# Reading an antibody interface on a thioredoxin-like protein, mutation by mutation

The target is a thioredoxin-like fold domain-containing protein from an unclassified Candidatus Omnitrophota bacterium, possibly one domain of a longer chain. The binder is an antibody Fv, one heavy-chain and one light-chain variable domain.

The site on the target combines two helical stretches, roughly Glu17 to Ile33 and Phe78 to Glu86, with loop residues Lys15, Cys16 and Lys75 to Asp77. It is a mixed surface: lysines and arginine beside glutamates, with greasy patches at Val21, Met26, Phe78 and Ile79.

Structures and outcomes alike are computed, not measured: each verdict rests on how a structure prediction model scored the interface. Residues are numbered sequentially along each chain, not by an antibody scheme.

Target sequence: MPIKTVEMICLPCNKCEGVEVKVREMIRNIEMINRIKILFEFKHTKTLQDITRYSLNPSQTPAILINGNVECAGKVDFILFKRRLEAIQKSC

Starting design, the initial reference: VH: EVQLVESGGGLVQPGGSLRLSCAASGFTLSYYDIHWVRQAPGKGLEWVASIEVYDDDTYYADSVKGRFTISADTSKNTAYLQMNSLRAEDTAVYYCARLTYLALGTALAYWGQGTLVTVSS VL: DIQMTQSPSSLSASVGDRVTITCRASQSIGDDLAWYQQKPGKAPKLLIYSASNLQSGVPSRFSGSRSGTDFTLTISSLQPEDFATYYCQQRVTIDTITFGQGTKVEIK

Computed backbone of the complex, before any changes:
């Protein structure tokens, strides 16, 4: 399945701004190389209810979901994330 | 326009210390990573240190661990390389460089002009 | 640690020649390889990222490819401004960057 959606979930206390900037740029690369459109949503959750909906705890944010599946949670290793994006896109 | 300008190079004796600066403009330093890469006279490129500025995560080449410290001051949009216990083999032009995540975070798209550090008696 | 071995160390070529430079990784790095051009007294310039993707503003005569752990930079028709030293670089983990030793392309 090609990449259609990427969601980033962040608690207000998390260090998410640098992660968001990096993720948006990486998504832009994937869109350009593959000539596709990816819906990106950045969600600041204010409640534990919003986090538990994704089966996450507060230490697992920032979290990144690709096509609705959690692919990164907590500290984001951008090299591993790059490979995950490429692997998902290639499997289509 | 993204720009990186190194400063602080000079002549220093073995065992001495020096602090290099990398002044950034055209982007917000706290959202990116800064890397120091050096080149000894007539030699190739050698990675030295990296900082993920937002997280304050730092990484070092084995040749400089324990002697060099990379840091950043986001209020000045400037990264630093503190070099202690300098050795003759640290003589090089030191570049600061930035990744772009448009290149998937694996490649150094922006470089400064370099600053020369000479370690000799 | 991952070693990057470039070959040749230097080469001589004429304007219009097809030039190939190789870089071998000591273990798998996937496509996580970049190529740089450096002229004397200047900072390196990014040419290719992720093994085969051309950086913005780089002429199309430059191309990159991978076969296993062997990576190739090709200049299809060498131009006068292409006489320089070329470096490969890997970043397969966030905590390490490694360059090849360089390949000097000289005028014949």
């Amino acid at each position: 399945m090609p990449i259609k959606t990427v969601e980033m979930i962040c608690l207000p206390c998390n260090k998410c701004e640098g992660v968001e900037v990096k993720v948006r740029e990486m998504i832009r690369n994937i869109e350009m190389i593959n000539r596709i459109k990816i819906l990106f949503e950045f969600k600041h959750t204010k409640t534990l209810q919003d986090i538990t909906r994704y089966s996450l705890n507060p230490s697992q944010t920032p979290a990144i979901l690709i096509n609705g599946n959690v692919e990164c949670a907590g500290k984001v290793d951008f090299i591993l994330f790059k490979r995950r994006l490429e692997a998902i896109q290639k499997s289509c | 326009e993204v720009q990186l300008v190194e400063s602080g190079g000079g002549l220093v004796q073995p065992g001495g210390s020096l602090r290099l600066s990398c002044a950034a403009s055209g982007f917000t330093l706290s959202y990116y990573d800064i890397h120091w890469v050096r080149q000894a006279p007539g030699k190739g490129l050698e990675w030295v240190a990296s900082i993920e500025v937002y997280d304050d995560d730092t990484y070092y080449a084995d040749s400089v661990k324990g002697r060099f410290t990379i840091s950043a001051d986001t209020s000045k949009n400037t990264a630093y390389l503190q070099m202690n216990s300098l050795r003759a083999e640290d003589t090089a032009v030191y570049y600061c460089a930035r990744l772009t995540y448009l290149a998937l975070g694996t490649a150094l798209a922006y470089w400064g002009q370099g600053t020369l550090v000479t370690v000799s008696s | 640690d991952i070693q990057m071995t470039q070959s040749p160390s230097s080469l001589s070529a004429s304007v219009g020649d097809r030039v190939t430079i190789t870089c071998r990784a000591s273990q798998s790095i996937g496509d996580d390889l970049a190529w740089y051009q450096q002229k004397p007294g200047k900072a390196p310039k990014l040419l290719i990222y992720s093994a085969s993707n051309l950086q913005s503003g780089v002429p199309s005569r430059f191309s990159g490819s991978r076969s296993g752990t062997d990576f190739t930079l090709t200049i299809s028709s060498l131009q006068p401004e292409d006489f320089a030293t070329y470096y490969c670089q890997q970043r397969v983990t966030i905590d390490t960057i490694t360059f090849g030793q360089g390949t000097k392309v000289e005028i014949k």

## Heavy-chain Asp33→Lys

Q: Asp33, in CDR-H1, forms a salt bridge with the target's Lys22. What happens when this mutation reverses its charge?

A: The mutant is a poorer predicted binder, so the reference stays. The acid-to-lysine contact is gone, and the model offers no trustworthy placement for Lys33. A likely reason is repulsion, since two positive charges would now face each other.

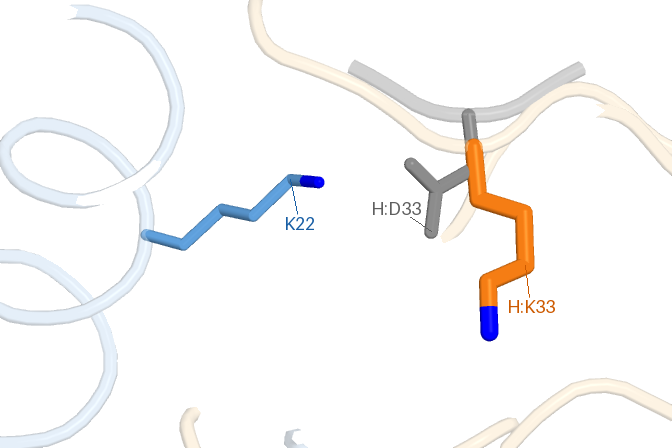
Close-up of heavy-chain Asp33→Lys laid onto the earlier pose, with the old side chain gray, the new one orange and target Lys22 blue. Throughout, dashed lines are the polar contacts of just the one model drawn; a bond that most other predictions lack is treated as absent in the text.

## Light-chain Ser50→Thr, Val92→Pro and Thr93→Ala

Q: Ser50 in CDR-L2 and Thr93 in CDR-L3 make only slight contact with the target, while Val92 forms a backbone hydrogen bond to Arg83. How does the mutant with all three mutations fare?

A: It is a poorer predicted binder than the reference, which is kept. The new contacts cannot be read with confidence. Proline is rigid and may disturb the loop that held the bond to Arg83, but the three mutations came together and none can be singled out.

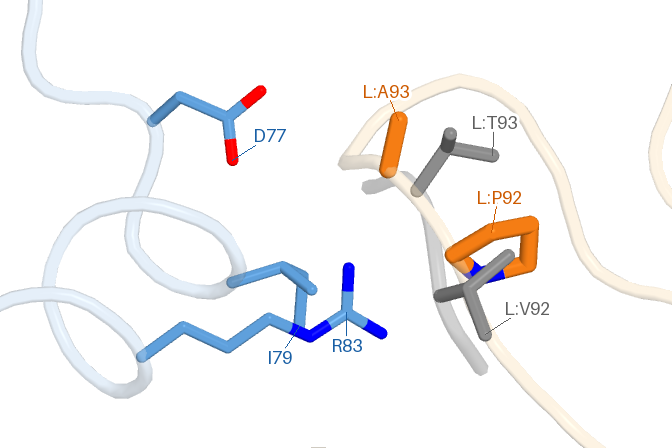
Close-up of light-chain Val92→Pro and Thr93→Ala, with target Asp77, Ile79 and Arg83.

## Heavy-chain Leu102→Ile and Leu104→Pro, light-chain Ser50→Val

Q: In CDR-H3, Leu102 lies against Glu25 and Arg28 and makes a backbone hydrogen bond to Asn29, while Leu104 covers Met26, Asn29 and Lys82. Light-chain Ser50 grazes Lys82. What if all three change?

A: A poorer predicted binder results, and the reference is unchanged. The model is unsure where the altered side chains go. Proline at 104 may restrict the loop's backbone, though the blame cannot be divided among the three.

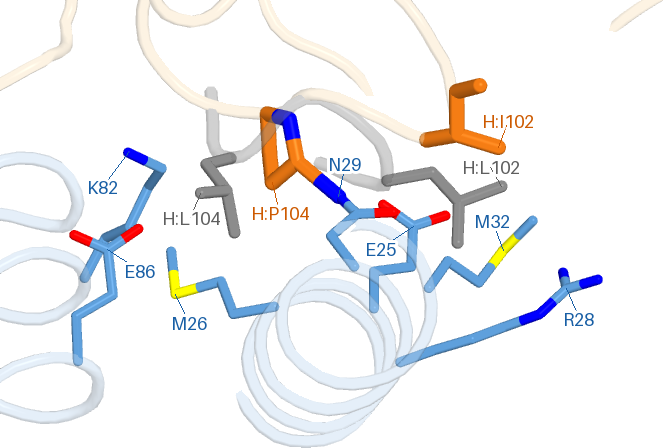
Close-up of heavy-chain Leu104→Pro and Leu102→Ile, with target Glu25, Met26, Arg28, Asn29, Met32, Lys82 and Glu86.

## Heavy-chain Tyr32→Lys and Leu102→Arg

Q: Tyr32, in CDR-H1, rests on Val21 and Glu25 and hydrogen-bonds to Glu25. Leu102 touches Glu25 and Arg28. Do two positive side chains suit these places?

A: Predicted binding is poorer, and the reference carries on. Neither new residue has a dependable position. Glu25 might welcome a positive charge, but Arg102 would also bring one close to the target's Arg28, which may be part of the cost.

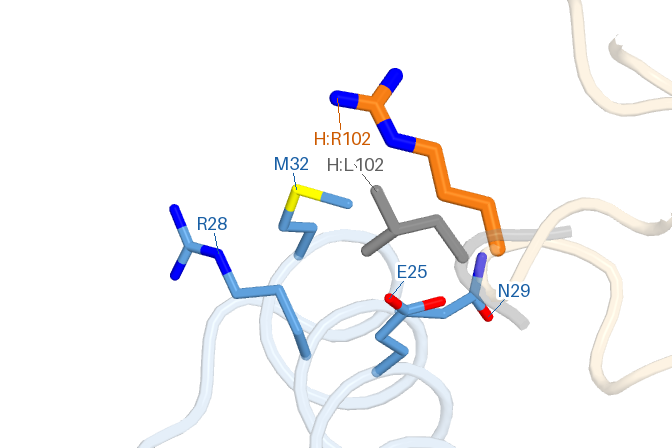
Close-up of heavy-chain Leu102→Arg laid onto the earlier pose, with target Glu25, Arg28, Asn29 and Met32.

## Heavy-chain Tyr32→Ile and Tyr101→Leu

Q: Tyr101, in CDR-H3, spreads over Lys22, Glu25, Met26 and Phe78, with a backbone hydrogen bond to Glu25. Tyr32 sits nearby on Val21 and Glu25. Can aliphatic side chains stand in for both?

A: This mutant is the poorer predicted binder, so the reference holds. The replacements' contacts remain unresolved. Both aromatic rings are lost, and isoleucine cannot repeat Tyr32's side-chain hydrogen bond to Glu25; either loss might matter.

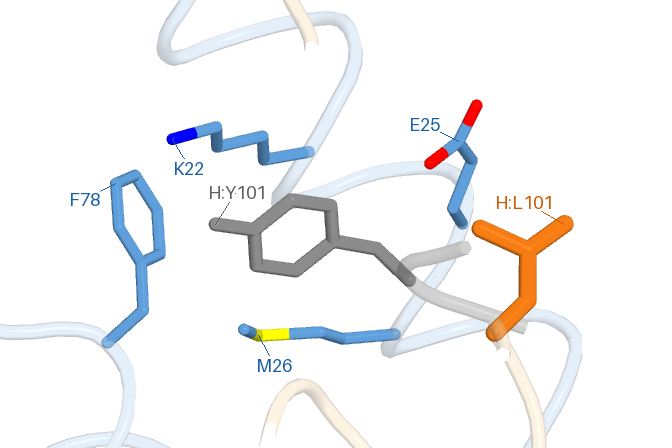
Close-up of heavy-chain Tyr101→Leu, with target Lys22, Glu25, Met26 and Phe78.

## Heavy-chain Tyr31→Phe, Asp33→Asn and Tyr101→Phe

Q: These mutations are gentler in shape. Tyr31 and Tyr101 keep their rings but lose their hydroxyls, and Asp33, the partner of Lys22, loses its charge. Tyr31 lies on Glu17, Gly18 and Val21. Is the interface indifferent?

A: No: the mutant is a poorer predicted binder, and the reference remains. Its contacts are not confidently modelled. Asn33 cannot form a salt bridge with Lys22, a plausible contributor, but the set does not show which mutation counts.

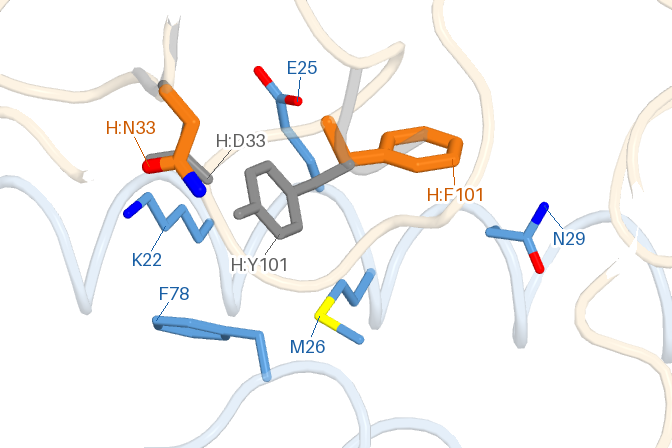
Close-up of heavy-chain Tyr101→Phe and Asp33→Asn laid onto the earlier pose, with target Lys22, Glu25, Met26, Asn29 and Phe78.

## Light-chain Gly30→Tyr

Q: Gly30, in CDR-L1, has no steady contact with the target. What does a large aromatic side chain do there?

A: It makes a better predicted binder, and this mutant becomes the reference. Tyr30 now lies against the target's Arg83. As the only mutation, it earns the credit: the ring probably adds contact where glycine, with no side chain, had none to offer.

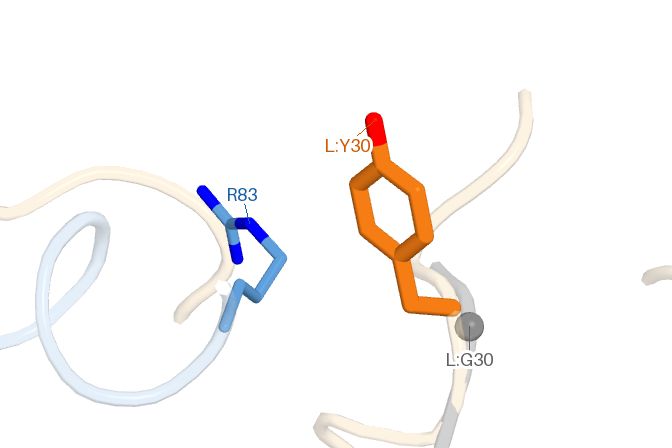
Close-up of light-chain Gly30→Tyr, with target Arg83.

## Heavy-chain Gly105→Trp

Q: Gly105, in CDR-H3, only just meets Ile79. Does the largest side chain help here?

A: Predicted binding turns poorer, and the reference with Tyr30 stays. The model cannot settle Trp105 against the target. Bulk is the likely problem, since tryptophan needs far more room than glycine.

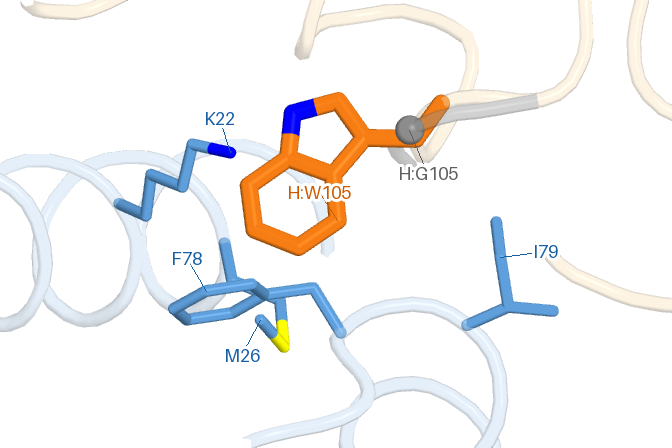
Close-up of heavy-chain Gly105→Trp, with target Lys22, Met26, Phe78 and Ile79.

## Heavy-chain Leu102→Ala and light-chain Ile94→Thr

Q: In the current reference, Leu102 leans on Arg28 and keeps its backbone hydrogen bond to Asn29. Ile94, in CDR-L3, touches Asp77 and Ile79. What if both side chains are trimmed?

A: The result is a far better predicted binder, and it is the new reference. Ala102 keeps the backbone bond to Asn29 but gives up Arg28; Thr94 keeps Ile79 but leaves Asp77. Elsewhere, heavy-chain Tyr31 gains a backbone hydrogen bond to Lys22, and Tyr32 and Asp55 gain contact with Lys22 and Lys75. Salt bridges from Asp33 to Lys22 and from Glu52 to Lys75 disappear, as does Ser30's hydrogen bond to Glu17. These mixed changes do not explain so large a gain, nor say which mutation drives it.

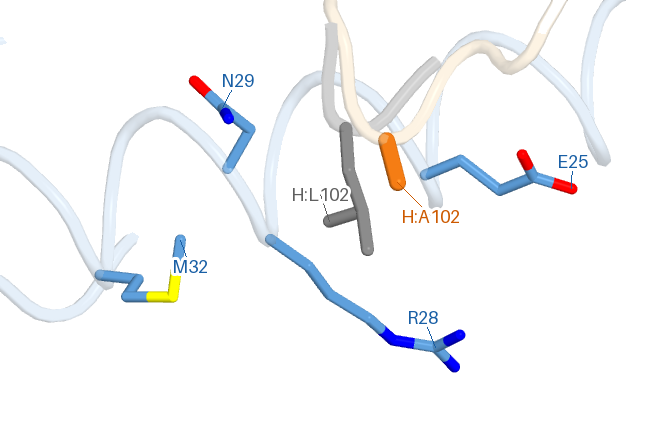
Close-up of heavy-chain Leu102→Ala, with target Glu25, Arg28, Asn29 and Met32.

## Heavy-chain Tyr31→Leu and Asp55→Tyr, light-chain Asn53→Ser

Q: Tyr31 touches Glu17 and Gly18, hydrogen-bonds to Glu17 and has its backbone bond to Lys22. Asp55, in CDR-H2, lies on Lys75. Asn53, in CDR-L2, brushes Ile33. Where does changing all three lead?

A: To a better predicted binder, which takes over as the reference. Leu31 loses the hydrogen bond to Glu17 but keeps the rest. Tyr55 still covers Lys75 and adds a side-chain hydrogen bond to the backbone of Val76, while Ser53 behaves much like Asn53. Neighboring Tyr54 also gains contact with Lys15 and side-chain hydrogen bonds to the backbones of Lys15 and Gly18. The larger, aromatic Tyr55 may help, but the mutations were not separated.

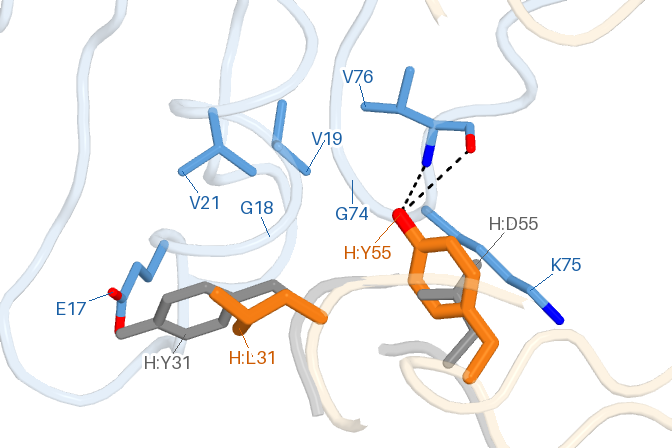
Close-up of heavy-chain Tyr31→Leu and Asp55→Tyr, with target Glu17, Gly18, Val19, Val21, Gly74, Lys75 and Val76.

## Heavy-chain Tyr54→Ile and Leu104→Pro, light-chain Ser50→Gly

Q: Tyr54, in CDR-H2, now bonds to the backbones of Lys15 and Gly18. Leu104 covers Met26, Phe78 and Lys82, and Ser50 hydrogen-bonds to Lys82. Can the interface spare these side chains?

A: The mutant is a far poorer predicted binder, and the reference is retained. The whole pose shifts: Ile54 moves onto Gly18, Val19 and Lys22, Pro104 keeps only Phe78, and Gly50 has no steady contact. Asp33 regains its salt bridge with Lys22, but Leu31 loses Glu17 and Gly18. Isoleucine cannot make Tyr54's side-chain hydrogen bonds, one likely cost among several.

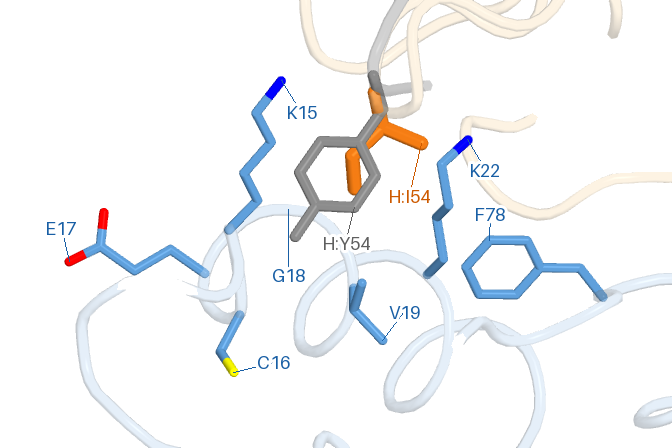
Close-up of heavy-chain Tyr54→Ile, with target Lys15, Cys16, Glu17, Gly18, Val19, Lys22 and Phe78.

## Heavy-chain Tyr55→Thr, Leu104→Ile and Gly105→Leu

Q: Tyr55 holds Lys75 and the backbone of Val76, Leu104 covers its greasy patch, and Gly105 hardly meets Ile79. What do a smaller, a reshaped and a larger side chain do together?

A: They give a far poorer predicted binder, leaving the reference in place. No reliable new contacts emerge. Threonine lacks tyrosine's ring and reach, which may weaken the hold on Lys75, but the other two mutations could matter as much.

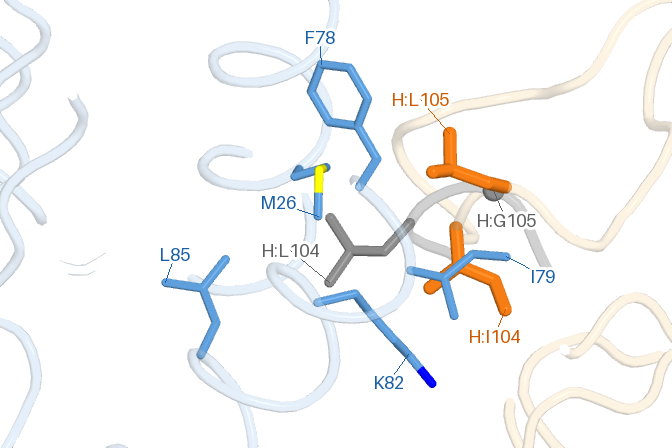
Close-up of heavy-chain Leu104→Ile and Gly105→Leu, with target Met26, Phe78, Ile79, Lys82 and Leu85.

## Heavy-chain Tyr32→Leu, Arg98→Phe and Tyr101→His

Q: All three residues engage Glu25: Tyr32 by a hydrogen bond, Arg98 in CDR-H3 by a salt bridge, and Tyr101 through its backbone and by contact. What if all are replaced?

A: Predicted binding is far poorer, and the reference survives. The model loses its grip on where the new side chains sit. Phenylalanine has no charge with which to answer Glu25, a probable part of the loss, though not a proven one.

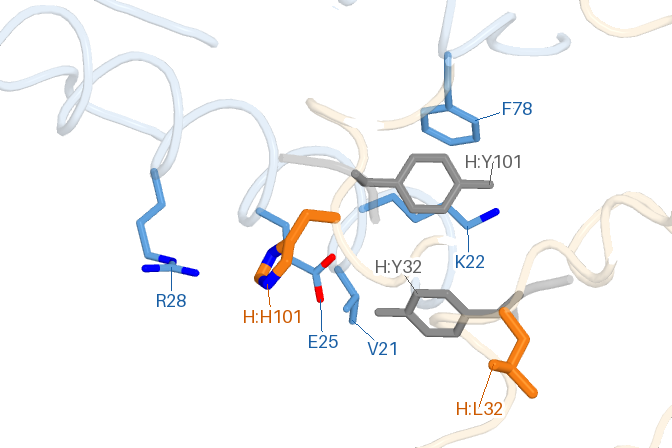
Close-up of heavy-chain Tyr101→His and Tyr32→Leu, with target Val21, Lys22, Glu25, Arg28 and Phe78.

## Heavy-chain Tyr55→Asp and light-chain Arg91→Tyr

Q: The first mutation restores the starting design's aspartate opposite Lys75. The second replaces Arg91, a CDR-L3 residue lying on Ile79. Does charge serve as well as the ring at 55?

A: Together they make a far poorer predicted binder, so the reference keeps Tyr55 and Arg91. Neither replacement is placed with confidence. Aspartate could still attract Lys75, but it is smaller and has no ring to cover it; Arg91's loss may contribute too.

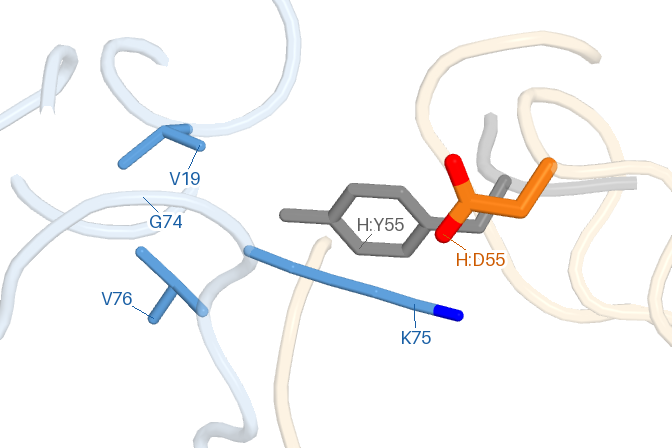
Close-up of heavy-chain Tyr55→Asp laid onto the earlier pose, with target Val19, Gly74, Lys75 and Val76.

## Heavy-chain Leu31→Tyr, Tyr32→Pro and Gly105→Tyr

Q: Here position 31 returns to its starting tyrosine, Tyr32 gives up its contacts with Val21, Lys22 and Glu25, and Gly105 becomes bulky. Does the combination hold?

A: Far from it: this is a far poorer predicted binder, and the reference is not replaced. The new contacts are again uncertain. Proline cannot supply Tyr32's side-chain hydrogen bond to Glu25, a reasonable suspect, but the trio leaves each share unknown.

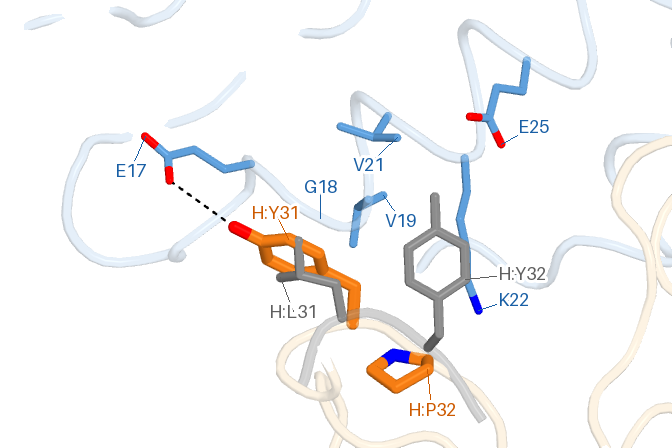
Close-up of heavy-chain Leu31→Tyr and Tyr32→Pro, with target Glu17, Gly18, Val19, Val21, Lys22 and Glu25.

## The overall best design

The last reference is the overall best: the mutant that introduced heavy-chain Leu31 and Tyr55 with light-chain Ser53, on top of light-chain Tyr30 and Thr94 and heavy-chain Ala102. It is a far better predicted binder than the starting design, with a moderately confident modelled interface.

Final design: VH: EVQLVESGGGLVQPGGSLRLSCAASGFTLSLYDIHWVRQAPGKGLEWVASIEVYYDDTYYADSVKGRFTISADTSKNTAYLQMNSLRAEDTAVYYCARLTYAALGTALAYWGQGTLVTVSS VL: DIQMTQSPSSLSASVGDRVTITCRASQSIYDDLAWYQQKPGKAPKLLIYSASSLQSGVPSRFSGSRSGTDFTLTISSLQPEDFATYYCQQRVTTDTITFGQGTKVEIK

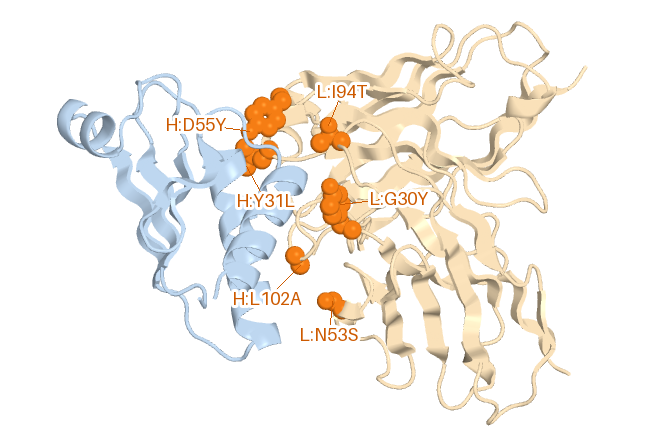
The whole final complex, with the target pale blue, the binder pale orange and the side chains that differ from the start shown as orange spheres.

## What this target wants from a binder

The predictions favor heavy-chain tyrosines at 32, 54, 55 and 101, which cover the ground from Lys15 to Glu25 and across to Lys75 and Phe78. Every replacement tried from these tyrosines gave a poorer predicted binder, though always alongside other mutations. Leu104 fits the greasy patch around Met26 and Phe78, with the same caveat for proline and isoleucine.

Charges should face their opposites. In the final model, heavy-chain Arg98 meets Glu25, heavy-chain Asp57 meets Lys75, and light-chain Asp32 meets Lys82 and Arg83. Lysine at heavy-chain 33, opposite Lys22, is best avoided; it was poorer on its own.

Size matters by position. Light-chain 30 favors tyrosine over glycine, the clearest gain because it was tested alone. Heavy-chain 105 favors glycine: tryptophan alone was poorer, and leucine and tyrosine appeared only in poorer sets. Small alanine at heavy-chain 102 and leucine at 31 belong to the best design, but their separate effects are unknown. On the light chain, keeping Ser50 and Arg91 is the cautious choice, since their replacements appeared only in poorer combinations.